Student: How does a nanobody grip a site where greasy side chains sit among charged and polar ones, spread over loops and strands? It has to cover the former without stripping water from the latter and leaving them unpartnered. The target is a CopC domain-containing protein.

Target sequence: MRIQSSTFFVIPLLLLLASGEAGAHATLDHAEPRVGNKVASPPHEVTLTFTQKLEPAFSSVTVTGPSGQRVDVGKARVSGNQMSVSVKGVGAGTYHVNWRVLSVDTHTTDGSFTFQVGP

Starting nanobody: QWQLVESGGGLVQAGGSLRLSCTASGFSISDWHMGWYRQTAGNEREWVAWIDISGTLKYADSVKGRFTISRDNAKNTVYLQMNSLKPEDTAVYYCAALRFNPDGSRATLYWGQGTPVTVSS

Computed backbone of the complex, before any changes:
């Protein structure tokens, strides 16, 4: 009589391995303005700091204002693990930051967050 | 297998020009983003320029307007024309080839061995 228990193999472990990011990817460590923060006036710059160094030519960030228009000005600046972009103020409301980066470890990551301006 | 071989480096006076070449073997550059980096002693490797597979060009601010990257896919070769050279451009220049996997989550990055450039004042 053969007893073959294949019901517990692989699939849960594969999913854990597939979803496990062992710190080999650049992740957003912090931002200025902070993720979800409320600030009194529009910032002049958004700065993103990552857990790893970035490749400048394949890393980007955009900022959209409360009406959905692009408010980032000029090209993003990348230095080491930081990426920043100038921002024009367009009033109170929710601003959206979208980013995509290529780490020096050759992995890409992307993400988004918001910050609020005004009362 | 694959190899990237740079050539054309050397000694040049400030204000002069050099043209670097990088020839690939073992793969076709037509499917790769191609670029140049440089490194000075005691510092990290610094990005200089990229030309993507569609021909879009990107440059570091320090070289914009003075350096031109180009590619000749038929010769499997990428070039860096360096004009108005400054002593600050003194470095070992490295060719790079980059290709994203199909879902874009990872890149393969190949490096050349480097070609030294010295710009004397």
């Amino acid at each position: 009589m053969r007893i073959q228990s294949s019901t517990f193999f692989v699939i849960p472990l594969l999913l854990l391995l597939a979803s496990g990011e062992a710190g080999a990817h650049a992740t957003l460590d912090h931002a200025e303005p902070r993720v979800g923060n409320k600030v009194a006036s529009p910032p002049h710059e958004v700065t993103l700091t990552f857990t790893q160094k970035l490749e400048p030519a394949f890393s980007s960030v955009t900022v959209t204002g409360p009406s959905g228009q692009r408010v980032d000005v000029g090209k993003a600046r990348v230095s080491g693990n930081q990426m920043s972009v100038s921002v024009k103020g367009v009033g109170a409301g929710t601003y959206h930051v979208n980013w995509r980066v290529l780490s020096v470890d050759t992995h890409t990551t992307d993400g988004s967050f918001t910050f609020q301006v005004g009362p | 297998q694959w190899q990237l071989v740079e050539s054309g480096g050397g000694l040049v006076q400030a204000g002069g020009s050099l043209r670097l070449s990088c020839t690939a073997s073992g793969f076709s550059i037509s499917d790769w983003h191609m670029g140049w980096y440089r490194q000075t002693a005691g510092n990290e490797r610094e990005w200089v320029a990229w030309i993507d597979i569609s021909g879009t060009l990107k440059y570091a601010d320090s070289v914009k307007g003075r350096f031109t990257i180009s590619r000749d896919n038929a010769k499997n070769t990428v070039y860096l024309q360096m004009n108005s050279l400054k002593p600050e451009d003194t470095a070992v220049y490295y060719c790079a080839a980059l290709r994203f996997n199909p879902d874009g989550s990872r890149a393969t990055l190949y490096w050349g061995q480097g070609t030294p450039v010295t710009v004397s004042s």

Tutor: Every structure and binding verdict here comes from computation, not experiment. Numbering runs sequentially along each chain, with no antibody scheme, and all edits are in the binder.

At the start, binder H33, W50, L98 and F100 gather around F58 in a target loop, while the CDR3 backbone hydrogen-bonds to target strand residues T106 and T108. From the framework, Y37 hydrogen-bonds to target E55, and E44 forms a salt bridge with target K53. Each variant is built on and compared with the best design so far, called the reference.

Student: Do W50M and S54G together push affinity up or down?

Tutor: Up, by prediction, so both enter the reference. In CDR2, the slimmer, flexible methionine lies against target A57 and F58 as tryptophan did, and binder Y37 gains packing against target E55. Position 54 has no lasting target contact before or after. Methionine may fit this loop more easily, but neither edit is tested alone.

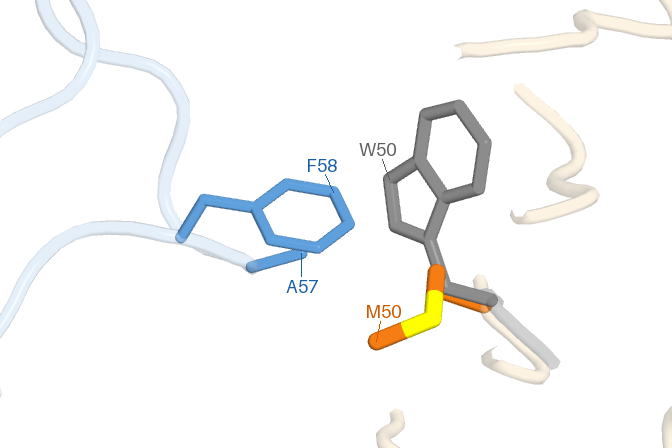
W50M beside target A57 and F58, with the old side chain gray, the new one orange and target residues blue. Dashes in these pictures mark polar contacts in a single prediction; some don't hold up in repeat predictions, and the text doesn't count them.

Student: Suppose S105Q were present. Would the nanobody become a poorer binder?

Tutor: Yes, a poorer one in the model. Serine and glutamine at this CDR3 position make the same backbone hydrogen bonds to target T108, and binder D61 even gains a salt bridge to target K75. The contacts don't explain the loss.

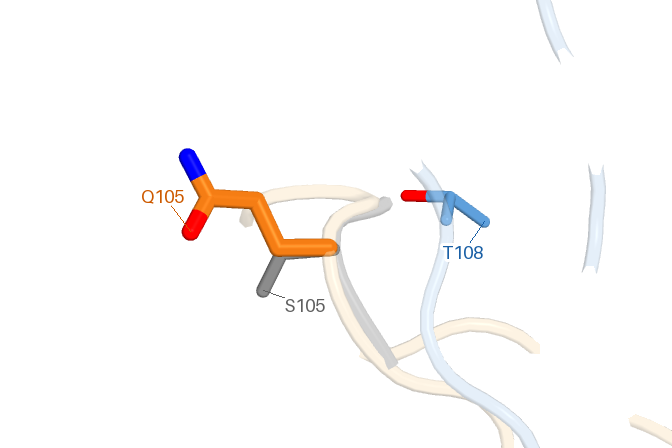
S105Q beside target T108.

Student: Is the variant with N101D and A107S going to bind worse?

Tutor: Yes, far worse, as predicted. In the reference, binder N101 has no stable target contact, while A107 hydrogen-bonds through its backbone to target T106. The variant cannot be placed reliably on the target, so I can't tell whether the added charge, the added hydroxyl or both are responsible.

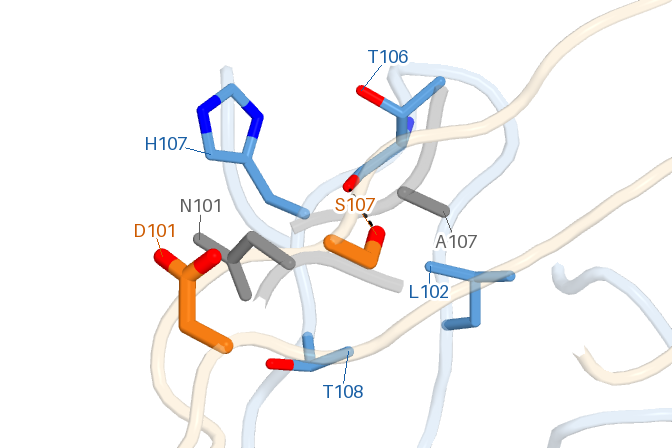
A107S and N101D with target L102, T106, H107 and T108.

Student: Does the variant with K58L and S105D hold on more tightly?

Tutor: Seemingly not; its modelled grip loosens. Binder K58 rests against target A57 and hydrogen-bonds to its backbone, whereas leucine, with no side-chain donor, only grazes it. Binder D105 keeps the backbone-to-backbone bond with target T108 but loses the second hydrogen bond. Either loss could matter.

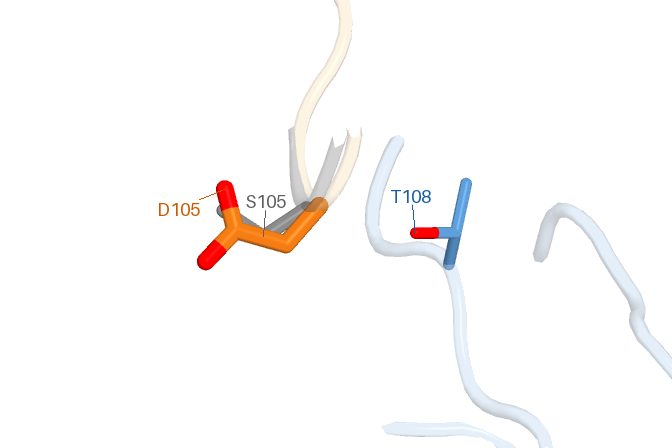
S105D beside target T108.

Student: Is L109R bad news for binding?

Tutor: No, it's predicted to be good news, and it joins the reference. Leucine at this CDR3 position only packs against target T106. Arginine keeps that contact and adds a salt bridge to target E55 and a hydrogen bond to the backbone of target V104. Its long stem probably does leucine's job while its charged tip reaches polar partners.

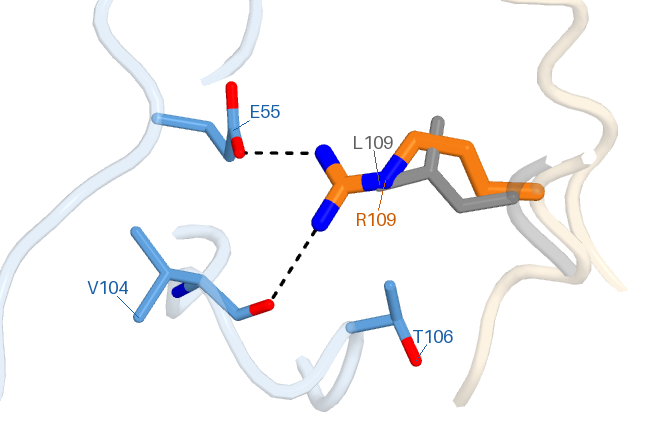
L109R with target E55, V104 and T106.

Student: Classify the variant with M50Q and A107Q as affinity-enhancing, affinity-reducing or neutral.

Tutor: Strongly affinity-reducing, by computation. No dependable pose emerges. Binder M50 offers a nonpolar surface to target A57 and F58, and binder A107 lies close enough to target T106 for their backbones to bond. Glutamine may be too polar for the first place or too large for the second.

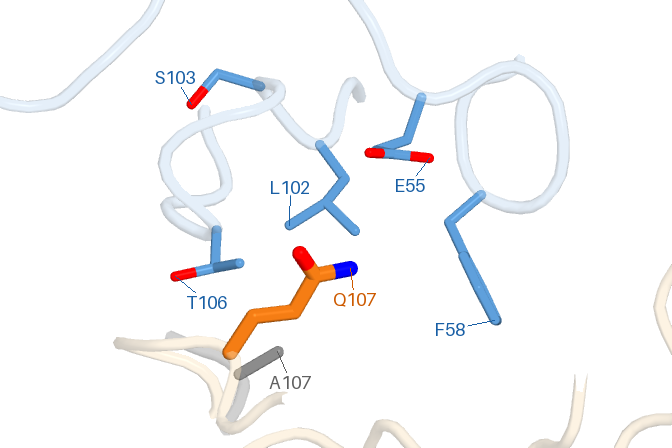
A107Q laid onto the reference pose, with target E55, F58, L102, S103 and T106.

Student: Which way do F100M and S105Q move affinity?

Tutor: Down, in the prediction. Binder F100 spans target F58, L102 and T108, and methionine misses L102. Binder Q105 keeps its backbone bonds. Other contacts shuffle: binder M50 leaves target F58, for instance, while binder L98 picks up target L102. Since S105Q was already unfavorable alone, methionine's share is unclear.

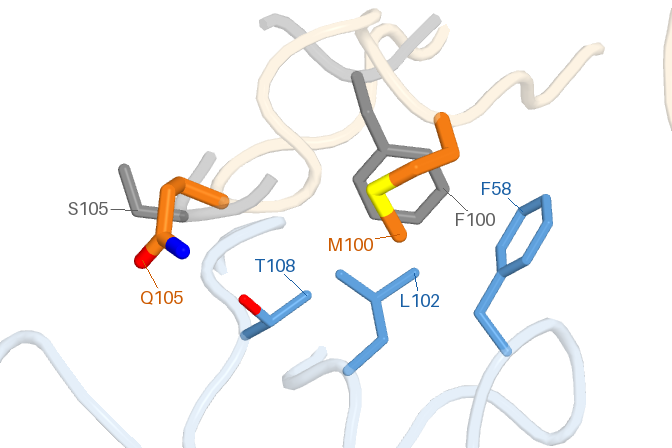
F100M and S105Q with target F58, L102 and T108.

Student: Suppose the binder carried L98I and A107S. Would it be a poorer one?

Tutor: Yes, it is expected to be much poorer. The reference sets binder L98 against target F58 and binder A107 against target T106, but the variant's placement is too uncertain to read. A107S now features in two large losses, which casts suspicion on it, though isoleucine's branching near the backbone could also hurt.

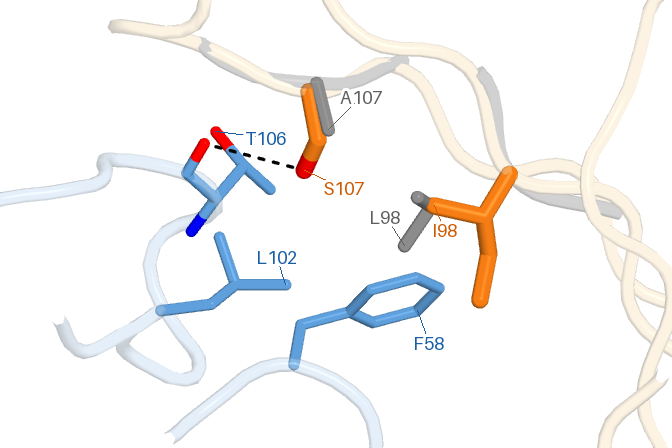
A107S and L98I with target F58, L102 and T106.

Student: Will the variant with H33Q and S105R bind worse?

Tutor: No, about equally in the model, so the reference stays. Glutamine in CDR1 touches target F58 as histidine did, and binder R105 keeps both backbone bonds to target T108. Unless the edits offset each other, a long side chain at 105 is not necessarily harmful.

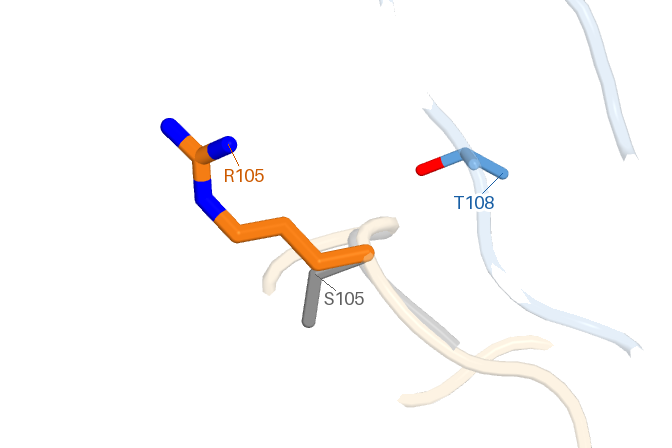
S105R beside target T108.

Student: Does the D52E variant grip the target more tightly?

Tutor: Seemingly not; its computed grip stays similar, and the edit isn't kept. Aspartate at this CDR2 position makes no persistent target contact. Glutamate, one carbon longer, reaches target F58, but a charged side chain may gain little from touching an aromatic ring.

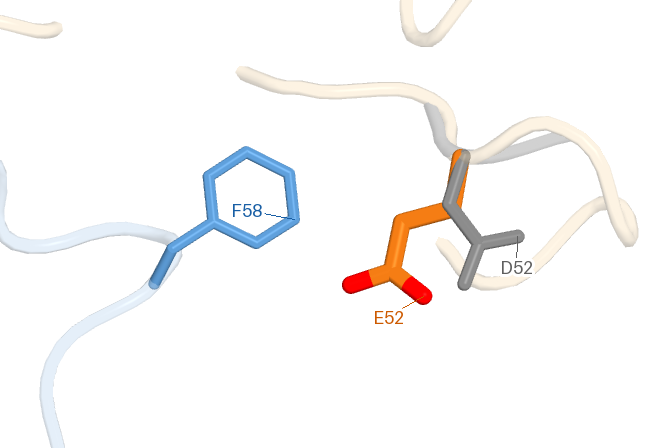
D52E beside target F58, with the old binder laid onto the new pose.

Student: Does F100N spell bad news for binding?

Tutor: Yes, very bad news, by prediction. Phenylalanine covers target F58, L102 and T108, and with asparagine no convincing pose remains. This edit stands alone, so the loss belongs to it. A small polar amide presumably cannot replace a broad ring on this largely nonpolar patch.

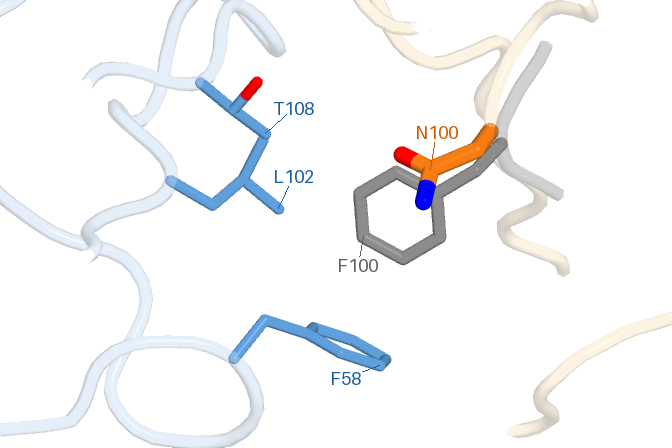
F100N laid onto the reference pose, with target F58, L102 and T108.

Student: How would you classify S105N with R109H: enhancing, reducing or neutral?

Tutor: Sharply affinity-reducing, as modelled. Histidine only brushes target E55 and T106, losing arginine's salt bridge and its bond to target V104. It is shorter and mostly uncharged, which plausibly explains that. Binder N105 also drops one hydrogen bond to target T108, and binder A107 one to target T106, so the blame may be shared.

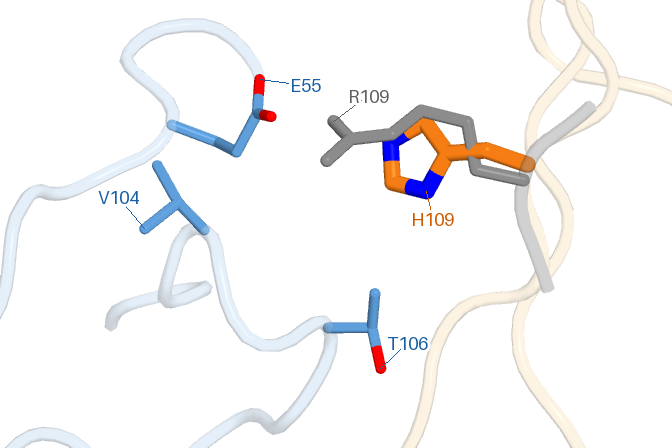
R109H with target E55, V104 and T106.

Student: Do K58Y and S105H send affinity up or down?

Tutor: Far down, by computation. Tyrosine leans on target A57 without lysine's hydrogen bond to that backbone, and binder E44 stops packing against target K53. Binder H105 keeps both bonds to target T108. The missing lysine bond may contribute, but these changes hardly account for so large a drop.

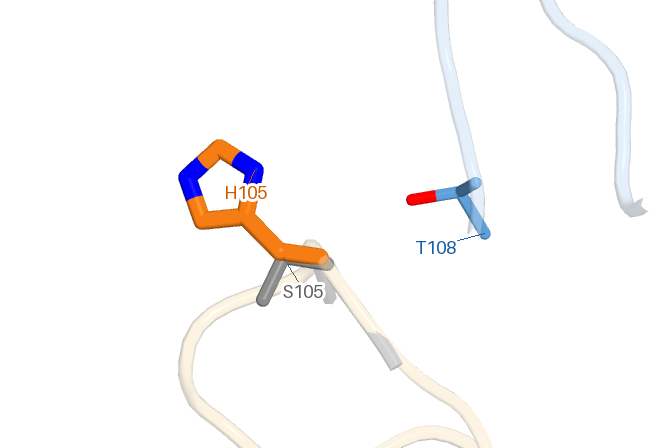
S105H beside target T108.

Student: With R106L and R109F present, would this be a poorer binder?

Tutor: Yes, a far poorer one is predicted, with no trustworthy pose. In the reference, binder R106 packs against and hydrogen-bonds to target H107, while binder R109 bonds to target E55 and V104. Hydrocarbon side chains cannot supply those polar bonds, a likely cause that I can't divide between the edits.

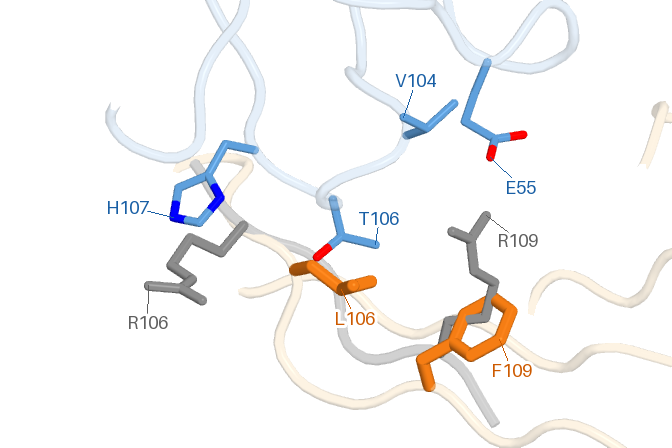
R109F and R106L laid onto the reference pose, with target E55, V104, T106 and H107.

Student: Is the S105T variant going to bind worse?

Tutor: No, about equally, as computed, so serine stays. Threonine preserves both hydrogen bonds to target T108. Those use the binder's backbone, and the extra methyl group apparently neither disturbs them nor adds anything useful.

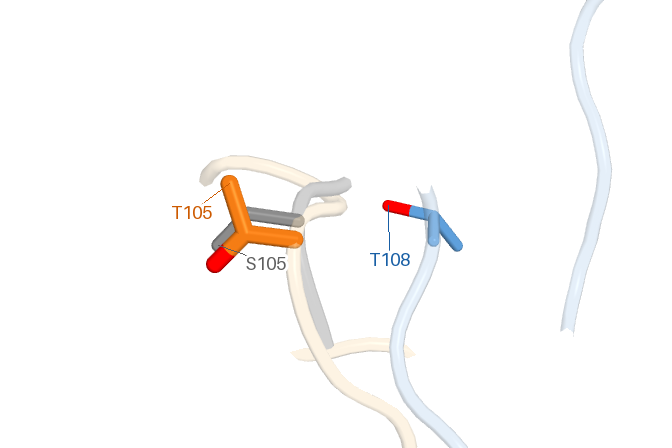
S105T beside target T108.

Student: Does the R106N variant hold the target more firmly?

Tutor: Seemingly not; its predicted grip loosens. Asparagine still lies against target H107 but lacks arginine's hydrogen bond to it. Being polar seems insufficient here, and arginine's reach or charge may be what counts.

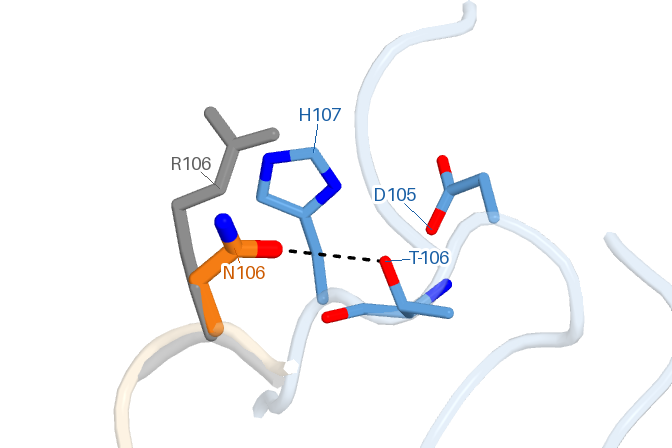
R106N with target D105, T106 and H107.

Student: Are L98Y and P102R bad news for binding?

Tutor: No, good news in the model, and both pass into the reference. Leucine touches only target F58. Tyrosine keeps that contact, extends to target L102 and hydrogen-bonds to target E55. A ring tipped with a hydroxyl suits such a border between nonpolar and charged surface. Binder position 102 has no regular target contact either way, so tyrosine is the likelier contributor, though no variant isolates it.

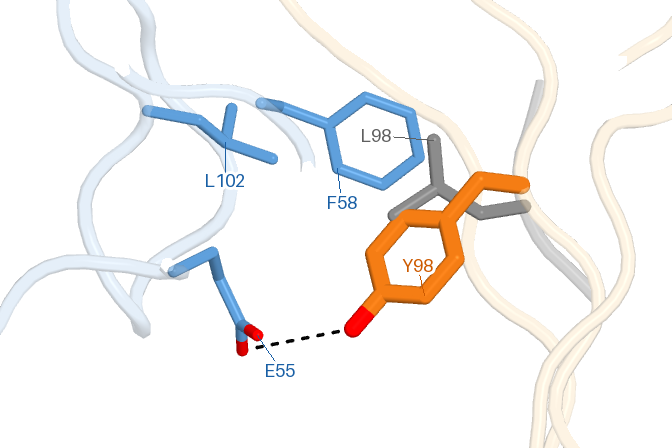
L98Y with target E55, F58 and L102.

Student: Classify the effect of K58I with R109Y on affinity.

Tutor: Heavily affinity-reducing, by prediction, and the binder has no reliable placement. Isoleucine cannot make lysine's hydrogen bond to the backbone of target A57, and tyrosine cannot make arginine's salt bridge to target E55. Losing either or both could explain it.

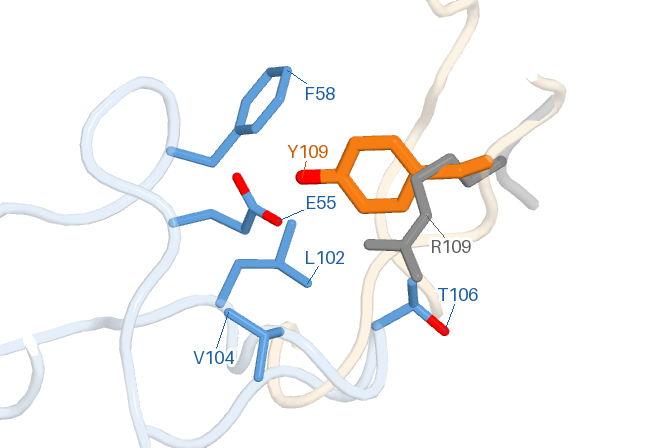
R109Y laid onto the reference pose, with target E55, F58, L102, V104 and T106.

Student: Does affinity rise or fall with Y59E and S105Y?

Tutor: It is predicted to fall. Binder position 59, in CDR2, only skims target K75 as either tyrosine or glutamate, so the new charge earns no salt bridge. Binder Y105 retains both backbone bonds to target T108. The contacts leave this loss unexplained.

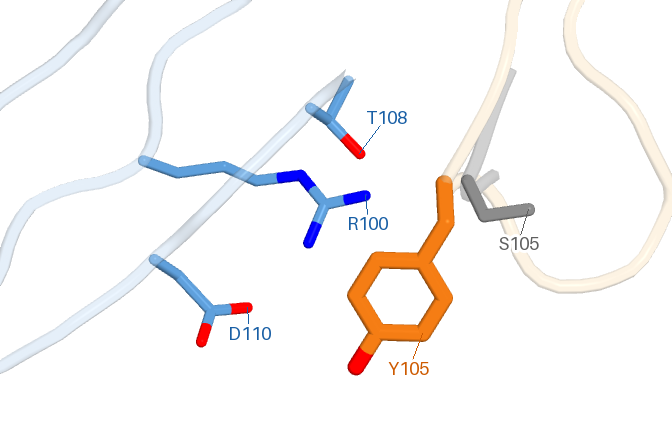
S105Y with target R100, T108 and D110.

Student: Which design comes out best overall?

Tutor: The one carrying W50M, S54G, L98Y, P102R and L109R. It is predicted to bind far better than the start, with a confidently modelled interface.

Final sequence: QWQLVESGGGLVQAGGSLRLSCTASGFSISDWHMGWYRQTAGNEREWVAMIDIGGTLKYADSVKGRFTISRDNAKNTVYLQMNSLKPEDTAVYYCAAYRFNRDGSRATRYWGQGTPVTVSS

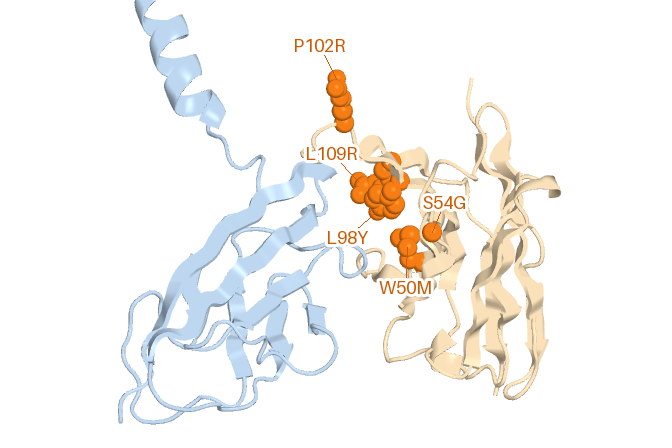
The whole final complex, with the target pale blue, the binder pale orange and side chains that differ from the start as orange spheres.

Student: So what does this target want from a binder?

Tutor: The predictions favor nonpolar cover for target F58 and L102, with polar partners around it. On the binder, that means an aromatic ring at 100, along with methionine at 50 and tyrosine at 98, though each of those two arrived with a companion edit. Target E55 takes hydrogen bonds from binder Y37 and Y98 and a salt bridge from R109, the one gain traced to a single edit.

They also favor keeping binder K58 against the backbone of target A57, R106 beside target H107, and the backbone of binder residues 104, 105 and 107 bonded along the target strand. Framework W47 covers target P56 and A57, while E44 and D61 pair with target K53 and K75, though no edit probes these.

Avoid a small polar residue at binder 100, and avoid trading away the long, positive side chains at 58, 106 and 109. Keep alanine at 107, since every variant changing it fares far worse in the predictions, albeit always with a second edit. At 105, serine or threonine is the safest choice, because intact backbone bonds there do not guarantee that predicted affinity holds.